# Antibody replacements at the surface of an S4 domain protein

An arginine at the start of a loop, able both to pair with an acid and to pack against other side chains, marked this site on an RNA-binding S4 domain-containing protein from a Pseudomonadota bacterium. The binder was an antibody Fv. All structures and effects on binding were computed, not measured.

Target: MIKERWLLNLDEKKLTVEVLTDYLTNAGTIKLNGEVIKAWEGSIWSGLPEPFEIAGHPAILTRRSLALNRHDLLIDGEKVSKKR

Starting design: VH: EVQLVESGPALVKPTQTLTLTCSFSGFSLSTREIYVSWIRQPPGKALEWLALIEISQPPAYITYSSSLKTRLTISKDTSKSQVVLTMTNMDPVDTATYYCARSIYTDRSYPTDFDLWGRGTLVTVSS VL: QPVLTQPPSASGTPGQRVTISCSGSSSIIRLSPVSWYQQVPGTAPKLLIYGKNNRASGVPDRFSGSKSATSASLAISGLQSEDEADYYCAAVDFVVTNDLVFGGGTKLTVL

A model of the two together, with the target as the first chain:
């Protein structure tokens, strides 16, 4: 399992987004402040969730590297810094 | 000097395979995630993206234009500081200036933000 | 049919402000960063604007970008004769193709 974390400040609220992925199956979950908001079953052909929302804002999880199973998070069409 | 230089044939015949080389120089691959794309522009027409490859580390992340992917292969040889594009079954409608372009991963940019372009090379496909 | 639609031409006089629009479906503009490129005739494109209204190195302050759910705009204030060029927006279609897509381009004439 690979864990990735973003710290967000949306609408003056601090939010933590965590993505856990299994690099063998490409299955994953997205948590917002510890609560699961999205989950997907992986396959060898696809391992990304469909577009979703975080606190009412449109969000995309994109894959940056297949070999490292690393992602970028986009909110309102803008990349979010991955700090921690 | 930081640069990208495209090279390849100026003229190809229909059905032939085009091979283009992007030679890059003047920047380090070891400290940043770096990508090279190929973009083409038919005379007097809009830009069209063809393919992208990560050049900074193995294994390479690669993406292709969905409409052209069956005709395209992109590869790299970092020991020669080169990216190579092949495009099969050329047709007169593929006549265009072909550019290679670099993008760098940063916290503000996306791999499709091309901060450095080659001057381009015109490829004419004869009738 | 271009996925991103730009007006084919725009014009202004020196010193004026000009805007160039880039329209697309909400599945593209809303979900993707929008970049802007300048292409002076006979030269390669040059990155102007990327991400959240960031100017590329060496791009003057008079260039700026903005966007909404279905549209993006490039603004050029204090228009100068050297701004006469073709302008392209670009975005990623994350939903359908995963392609980078360019707009059809806008020819800006400085009168």
């Amino acid at each position: 399992m690979i864990k990735e974390r973003w710290l967000l400040n949306l609408d003056e609220k601090k939010l933590t987004v965590e993505v856990l992925t299994d690099y063998l199956t490409n299955a994953g979950t997205i948590k917002l402040n510890g609560e699961v908001i999205k989950a997907w079953e992986g396959s060898i052909w696809s391992g990304l969730p469909e577009p979703f929302e975080i606190a009412g804002h449109p969000a995309i999880l994109t894959r940056r590297s297949l070999a490292l199973n690393r992602h970028d998070l986009l909110i309102d069409g803008e990349k979010v810094s991955k700090k921690r | 000097e930081v640069q990208l230089v495209e090279s390849g044939p100026a003229l190809v015949k229909p059905t032939q395979t085009l091979t283009l080389t992007c030679s890059f120089s003047g920047f380090s691959l070891s400290t940043r995630e770096i990508y090279v794309s190929w973009i083409r522009q038919p005379p007097g027409k809009a830009l069209e993206w063809l393919a992208l490859i990560e050049i900074s580390q193995p294994p390479a992340y690669i993406t292709y234009s969905s409409s052209l992917k069956t005709r395209l292969t992109i590869s790299k040889d970092t020991s020669k500081s080169q990216v190579v594009l092949t495009m099969t079954n050329m047709d007169p409608v593929d006549t265009a200036t072909y550019y290679c372009a670099r993008s760098i991963y940063t916290d503000r940019s996306y791999p499709t933000d091309f901060d450095l372009w080659g001057r381009g090379t015109l490829v004419t496909v004869s009738s | 049919q271009p996925v991103l639609t730009q007006p084919p031409s725009a014009s202004g006089t020196p010193g004026q402000r000009v805007t160039i629009s880039c329209s697309g479906s909400s599945s593209i503009i809303r979900l993707s960063p929008v970049s802007w490129y300048q292409q002076v005739p006979g030269t390669a494109p040059k990155l102007l604007i990327y991400g959240k209204n960031n100017r590329a190195s060496g791009v003057p302050d008079r260039f700026s970008g903005s966007k909404s759910a279905t549209s993006a705009s490039l603004a050029i204030s204090g228009l100068q004769s050297e701004d006469e060029a073709d302008y392209y927006c670009a975005a990623v279609d994350f939903v359908v193709t995963n392609d980078l897509v360019f707009g059809g381009g806008t020819k800006l004439t400085v009168l």

Numbering ran sequentially along each chain rather than by an antibody scheme. Binder residues are marked heavy or light.

In the starting model, that arginine, target R64, formed a salt bridge with heavy E33. Heavy CDR3 reached target T62, R64, D72 and K79, while the light chain covered nonpolar target P58, I60 and L74. This design was the first baseline, the best so far against which a variant was compared.

(1) Heavy D107→E lengthened a CDR3 acid that only grazed target K79 and S81. The prediction was essentially unchanged, and the baseline stayed. Glutamate made the same marginal contacts, so its extra reach apparently added little.

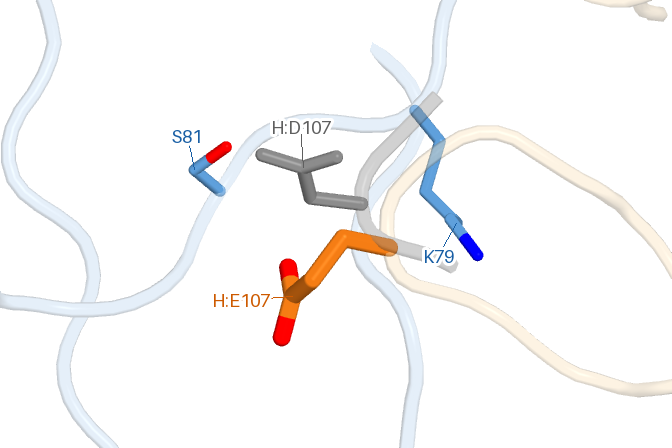
Heavy D107→E is shown with the old side chain in gray, the new one in orange, and target K79 and S81 in blue. Throughout, dashed lines are the polar contacts of just the one model drawn; the text follows the consensus of the predictions, so the two can differ.

(2) Light P33→A replaced a CDR1 proline in faint contact with target L74 and G77. The variant came out behind in the prediction and was dropped. It could not be placed reliably on the target. The proline ring may have mattered by shaping the loop.

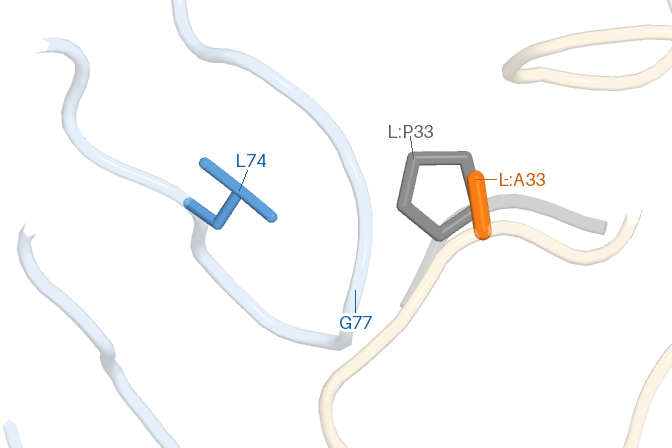
Light P33→A is shown beside target L74 and G77.

(3) Light L31→Y + S32→D + P33→M + G51→L altered CDR1 and CDR2. The leucine had rested on target P58 and I60, while the others skimmed target L74, G77 or E78. The set was expected to reduce affinity sharply and was discarded. No dependable binding geometry emerged. Larger side chains may have crowded this surface, but no single replacement could be blamed.

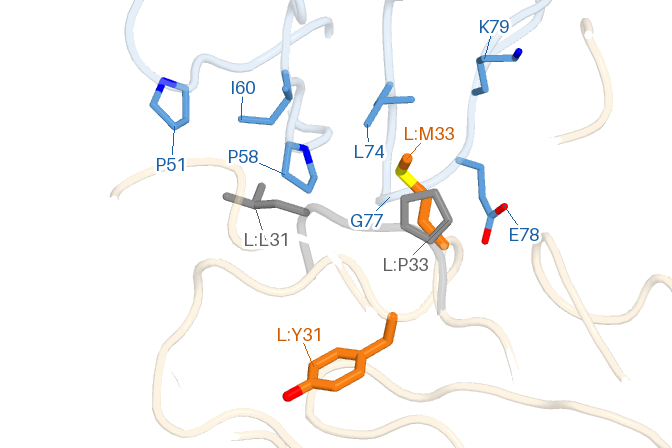
Light L31→Y + P33→M are overlaid on the earlier design's pose, near target P58, I60, L74 and G77.

(4) Light K52→T shortened a CDR2 lysine that lay against target E78 and made a backbone hydrogen bond to it. This was expected to hurt, so lysine remained. The new contacts were uncertain. A short, branched, neutral threonine probably suited the neighboring acid less well than a long, positive side chain.

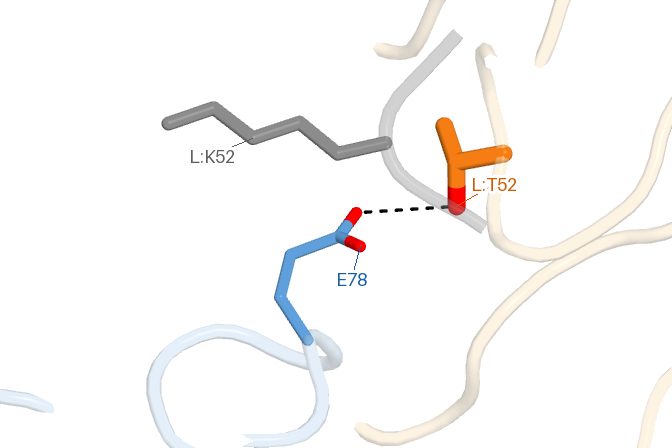
Light K52→T is shown with target E78.

(5) Heavy Y61→S + Y105→L came with light S32→I + V95→M. Heavy Y61 had contacted target L66, and heavy Y105 had hydrogen-bonded to target R64 and D72 while lying against both and K79. The light residues had brushed target G77 and P51, respectively. The variant fell behind in the prediction and was set aside. Its placement was unresolved, though leucine's inability to form side-chain hydrogen bonds among charged neighbors was one possible cost.

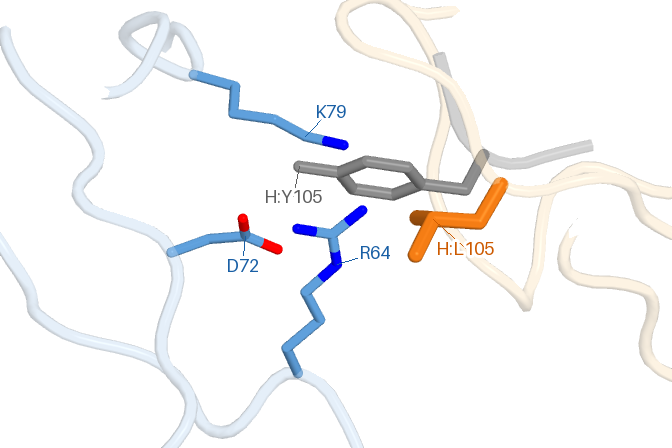
Heavy Y105→L is shown among target R64, D72 and K79.

(6) Heavy Y61→R + Y105→N + D107→E, with light R30→A, revisited both tyrosines and the marginal acid. Light R30 had leaned on target P58 and shared a backbone hydrogen bond with target G77. The combination came out far ahead in the prediction and became the baseline. Heavy N105 hydrogen-bonded to target D72 and K79 and made a backbone hydrogen bond with target R64. Heavy R61 bonded to the backbone of target R63, and heavy E107 to target S81. Light A30 preserved the arginine's contacts, although light L31 lost target I60. A compact polar residue plausibly suited the charged cluster, but the gain belonged to the whole set.

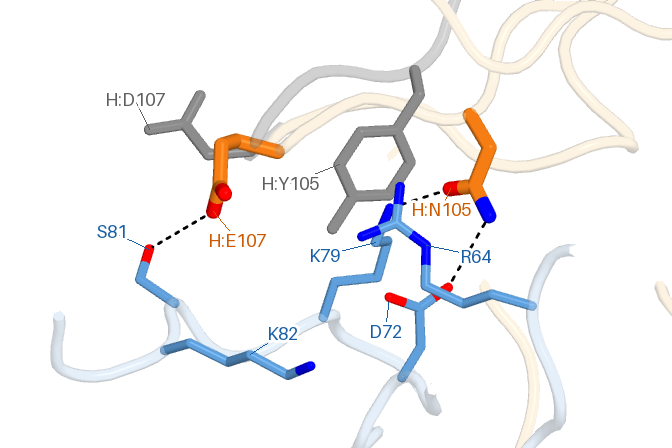
Heavy Y105→N + D107→E are shown with target R64, D72, K79 and S81.

(7) Heavy T106→P + S109→W changed CDR3 residues that each made a backbone hydrogen bond with target K79. A large loss of affinity was predicted, and neither was kept. The model found no trustworthy arrangement. Proline restricts the backbone and lacks an amide hydrogen, while tryptophan adds bulk, so either could have distorted the loop.

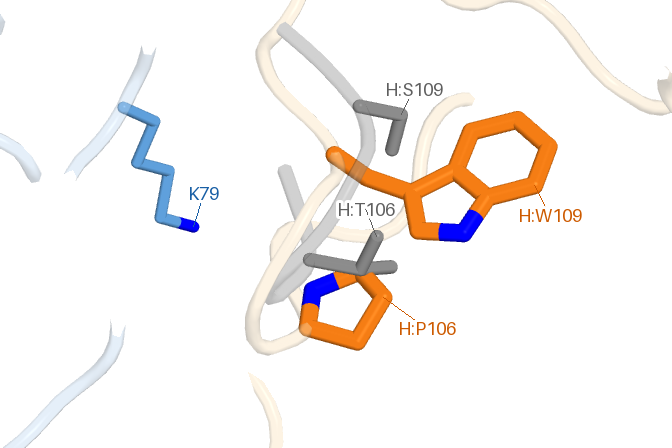
Heavy T106→P + S109→W are shown next to target K79.

(8) Heavy E107→L replaced the glutamate that hydrogen-bonded to target S81. It was expected to reduce affinity, and the baseline held. Leucine lost that bond and only brushed target K79, suggesting that a nonpolar side chain was poorly matched to this polar edge.

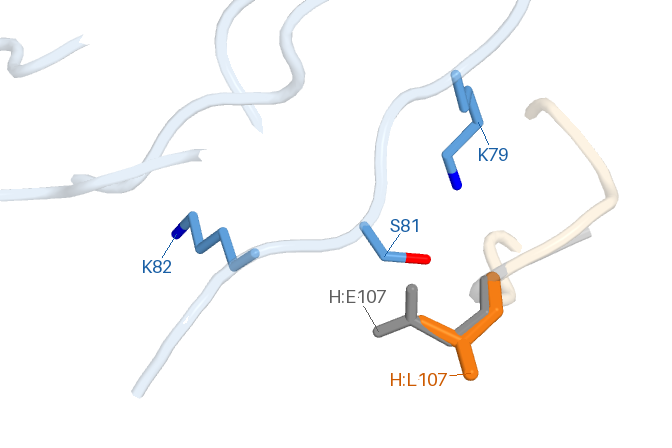
Heavy E107→L is shown near target K79, S81 and K82.

(9) Heavy P59→I + P111→K exchanged a CDR2 proline, by then resting on target L66, and a CDR3 proline with no persistent target contact. The pair was expected to help and was carried forward. Isoleucine still met target L66, and lysine had no stable partner in this model, so the contacts did not explain the gain.

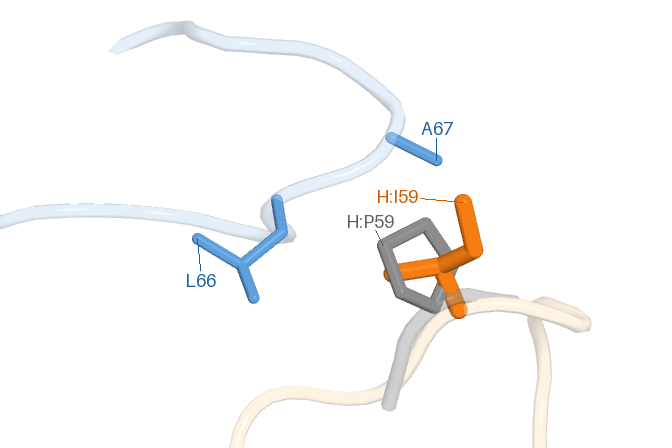
Heavy P59→I is shown beside target L66 and A67.

(10) Heavy R61→Y restored the original tyrosine. The arginine had been bonding to the backbone of target R64 while pressing against the similarly charged target R63. This reversal came out ahead in the prediction and entered the baseline. Tyrosine spread across target R63, S65 and L66. Heavy E33 gained a hydrogen bond to target N69, heavy Y35 gained one to the backbone of target R64, and heavy N105 settled against that arginine. Broader packing without charge repulsion probably helped, suggesting that variant 6 had advanced despite its heavy R61.

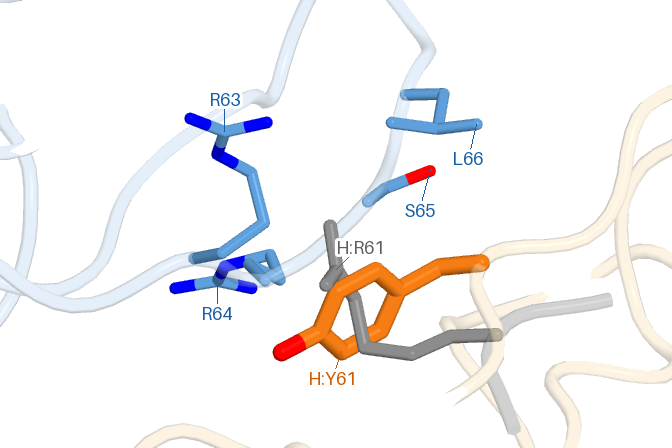
Heavy R61→Y is shown along target R63, R64, S65 and L66.

(11) Heavy S56→T + E107→P + K111→P were combined with light A30→R. Heavy S56 had no regular partner, heavy E107 bonded to target S81, and heavy K111 by now bonded to the backbone of target R63. Light A30 held the backbone of target G77. The prediction put this variant far behind, and it was dropped. Both prolines lost their predecessors' hydrogen bonds, and heavy E33 lost target N69. Heavy T56 remained unengaged, while light R30 kept the backbone bond and touched target P58. A stiffened CDR3 was a plausible but unisolated cause.

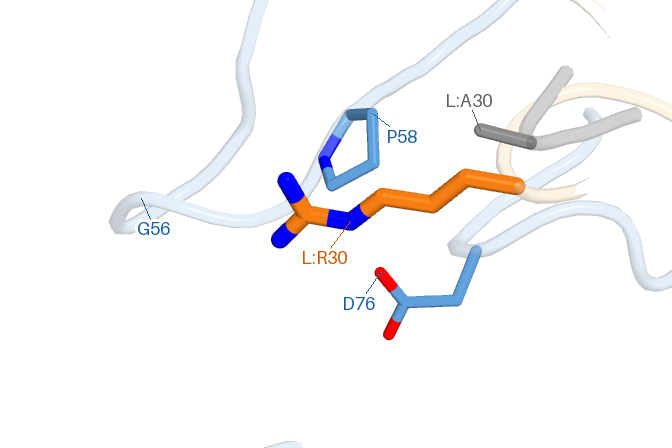
Light A30→R is shown with target G56, P58 and D76.

(12) Heavy Y61→D + light P33→I replaced the tyrosine covering target R63, S65 and L66 and the proline now seated on target L74. Together they were expected to hurt badly, leaving the baseline unchanged. Aspartate retained only target L66, isoleucine still met target L74, and heavy E33 lost its bond to target N69. Reduced aromatic packing, an altered light-chain loop, or both could have been responsible.

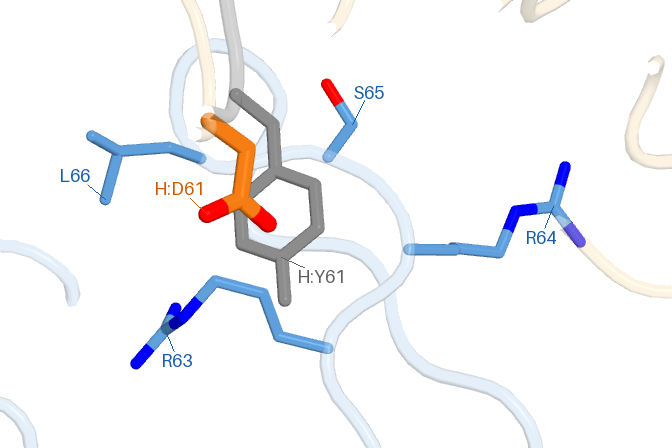
Heavy Y61→D is shown against target R63, R64, S65 and L66.

(13) Heavy E107→S shortened the side chain that bonded to target S81. The variant came out about level in the prediction, and glutamate stayed. Serine merely skimmed target K79 and S81, while heavy Y110 gained packing against target T62. Taken with the aspartate and leucine results, this suggested that polarity mattered more here than the particular hydrogen bond.

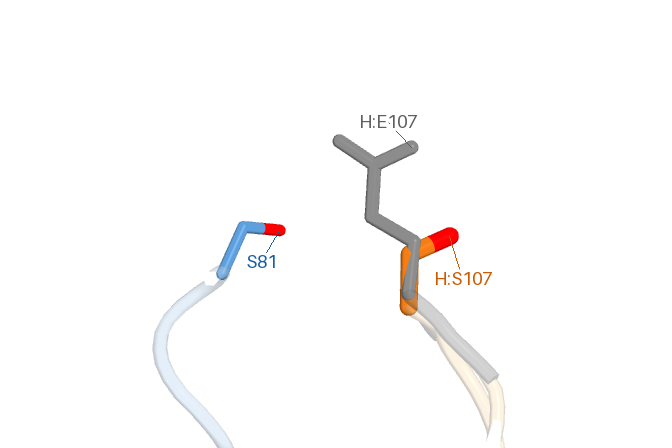
Heavy E107→S is shown beside target S81.

(14) Heavy Y110→W + light N54→Y changed a CDR3 tyrosine that hydrogen-bonded to target T62 and lay against target D72, plus a CDR2 asparagine without lasting target contact. The pair was expected to enhance affinity and became the baseline. Tryptophan covered target T62, L74 and K79, while light Y54 found no steady partner. Heavy K111 gained a hydrogen bond to target T62, and light framework K67 bonded to the backbone of target G77 and formed a salt bridge with target E78. Heavy Y61 lost target L66. The larger ring may have improved the fit, although neither replacement was tested alone.

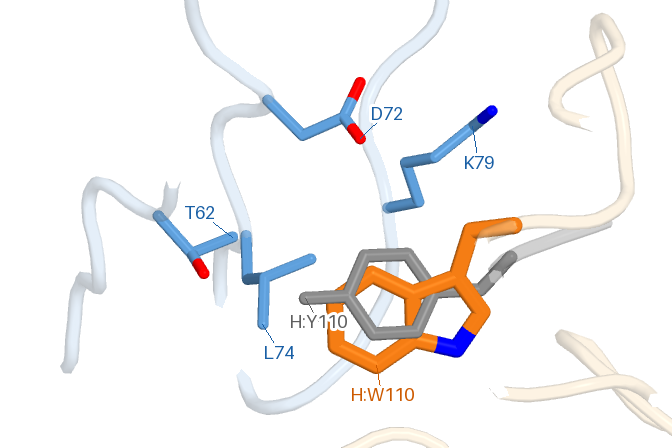
Heavy Y110→W is shown among target T62, D72, L74 and K79.

(15) Heavy E33→Q + E54→Y removed acids from CDR1 and CDR2. The former had a salt bridge with target R64 and a hydrogen bond to target N69, while the latter touched and hydrogen-bonded to target S65. Predicted affinity dropped steeply, and both glutamates were retained. Glutamine only hydrogen-bonded to target R64, and tyrosine met target S65 without bonding. Heavy I59 and Y61 gained packing, but heavy Q57 lost target A67. The lost charge pairing and hydrogen bonds probably outweighed the additions.

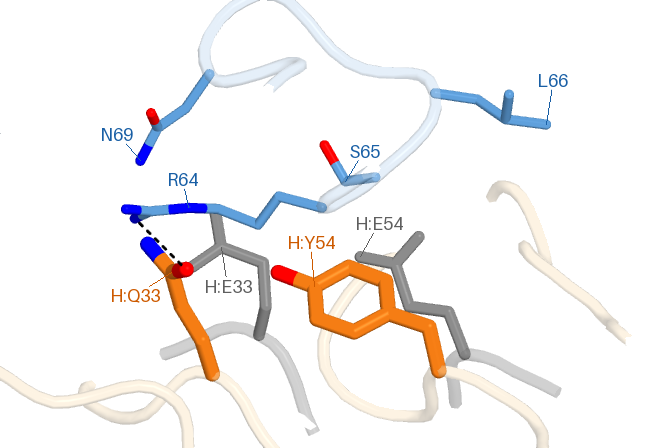
Heavy E33→Q + E54→Y are shown with target R64, S65, L66 and N69.

The best design was variant 14, which came out far ahead of the start in the prediction and had a confidently modelled interface. It carried heavy P59→I + Y105→N + D107→E + Y110→W + P111→K and light R30→A + N54→Y.

Final design: VH: EVQLVESGPALVKPTQTLTLTCSFSGFSLSTREIYVSWIRQPPGKALEWLALIEISQPIAYITYSSSLKTRLTISKDTSKSQVVLTMTNMDPVDTATYYCARSINTERSWKTDFDLWGRGTLVTVSS VL: QPVLTQPPSASGTPGQRVTISCSGSSSIIALSPVSWYQQVPGTAPKLLIYGKNYRASGVPDRFSGSKSATSASLAISGLQSEDEADYYCAAVDFVVTNDLVFGGGTKLTVL

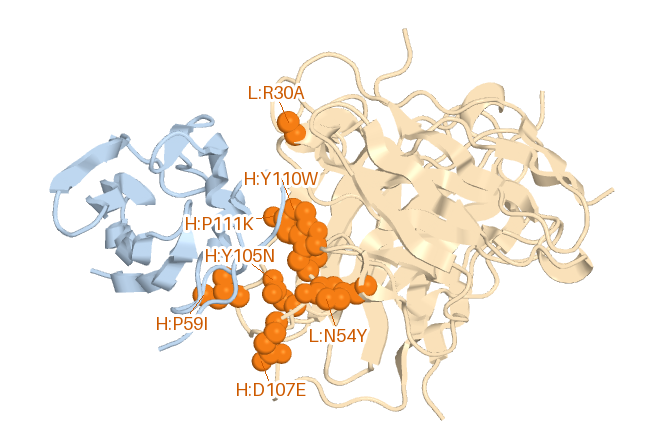
The final complex is shown with the target in pale blue, the binder in pale orange, and side chains that differ from the start as orange spheres.

Against this target, the predictions favored polar partners around target R64: an acid at heavy 33, a compact hydrogen-bonding residue at heavy 105, and glutamate at heavy 54 facing target S65. They favored aromatic surface nearby, with tyrosine at heavy 61 and tryptophan at heavy 110, beside a lysine at heavy 111. Light L31, P33 and F94 covered the nonpolar patch around target I60 and L74, while light K52 and K67 complemented target E78. Backbone hydrogen bonds tied heavy T106 and S109 to target K79, and light A30 to target G77.

Only the preferences at heavy 61 and 107 and light 33 and 52 were isolated by single replacements; the rest came from combinations or modelled contacts. The predictions disfavored arginine beside target R63, leucine in place of a polar residue at heavy 107, and loss of light P33 or K52. Less directly, they argued against adding prolines to heavy CDR3, crowding the light-chain loops, or removing the acids facing target R64 and S65.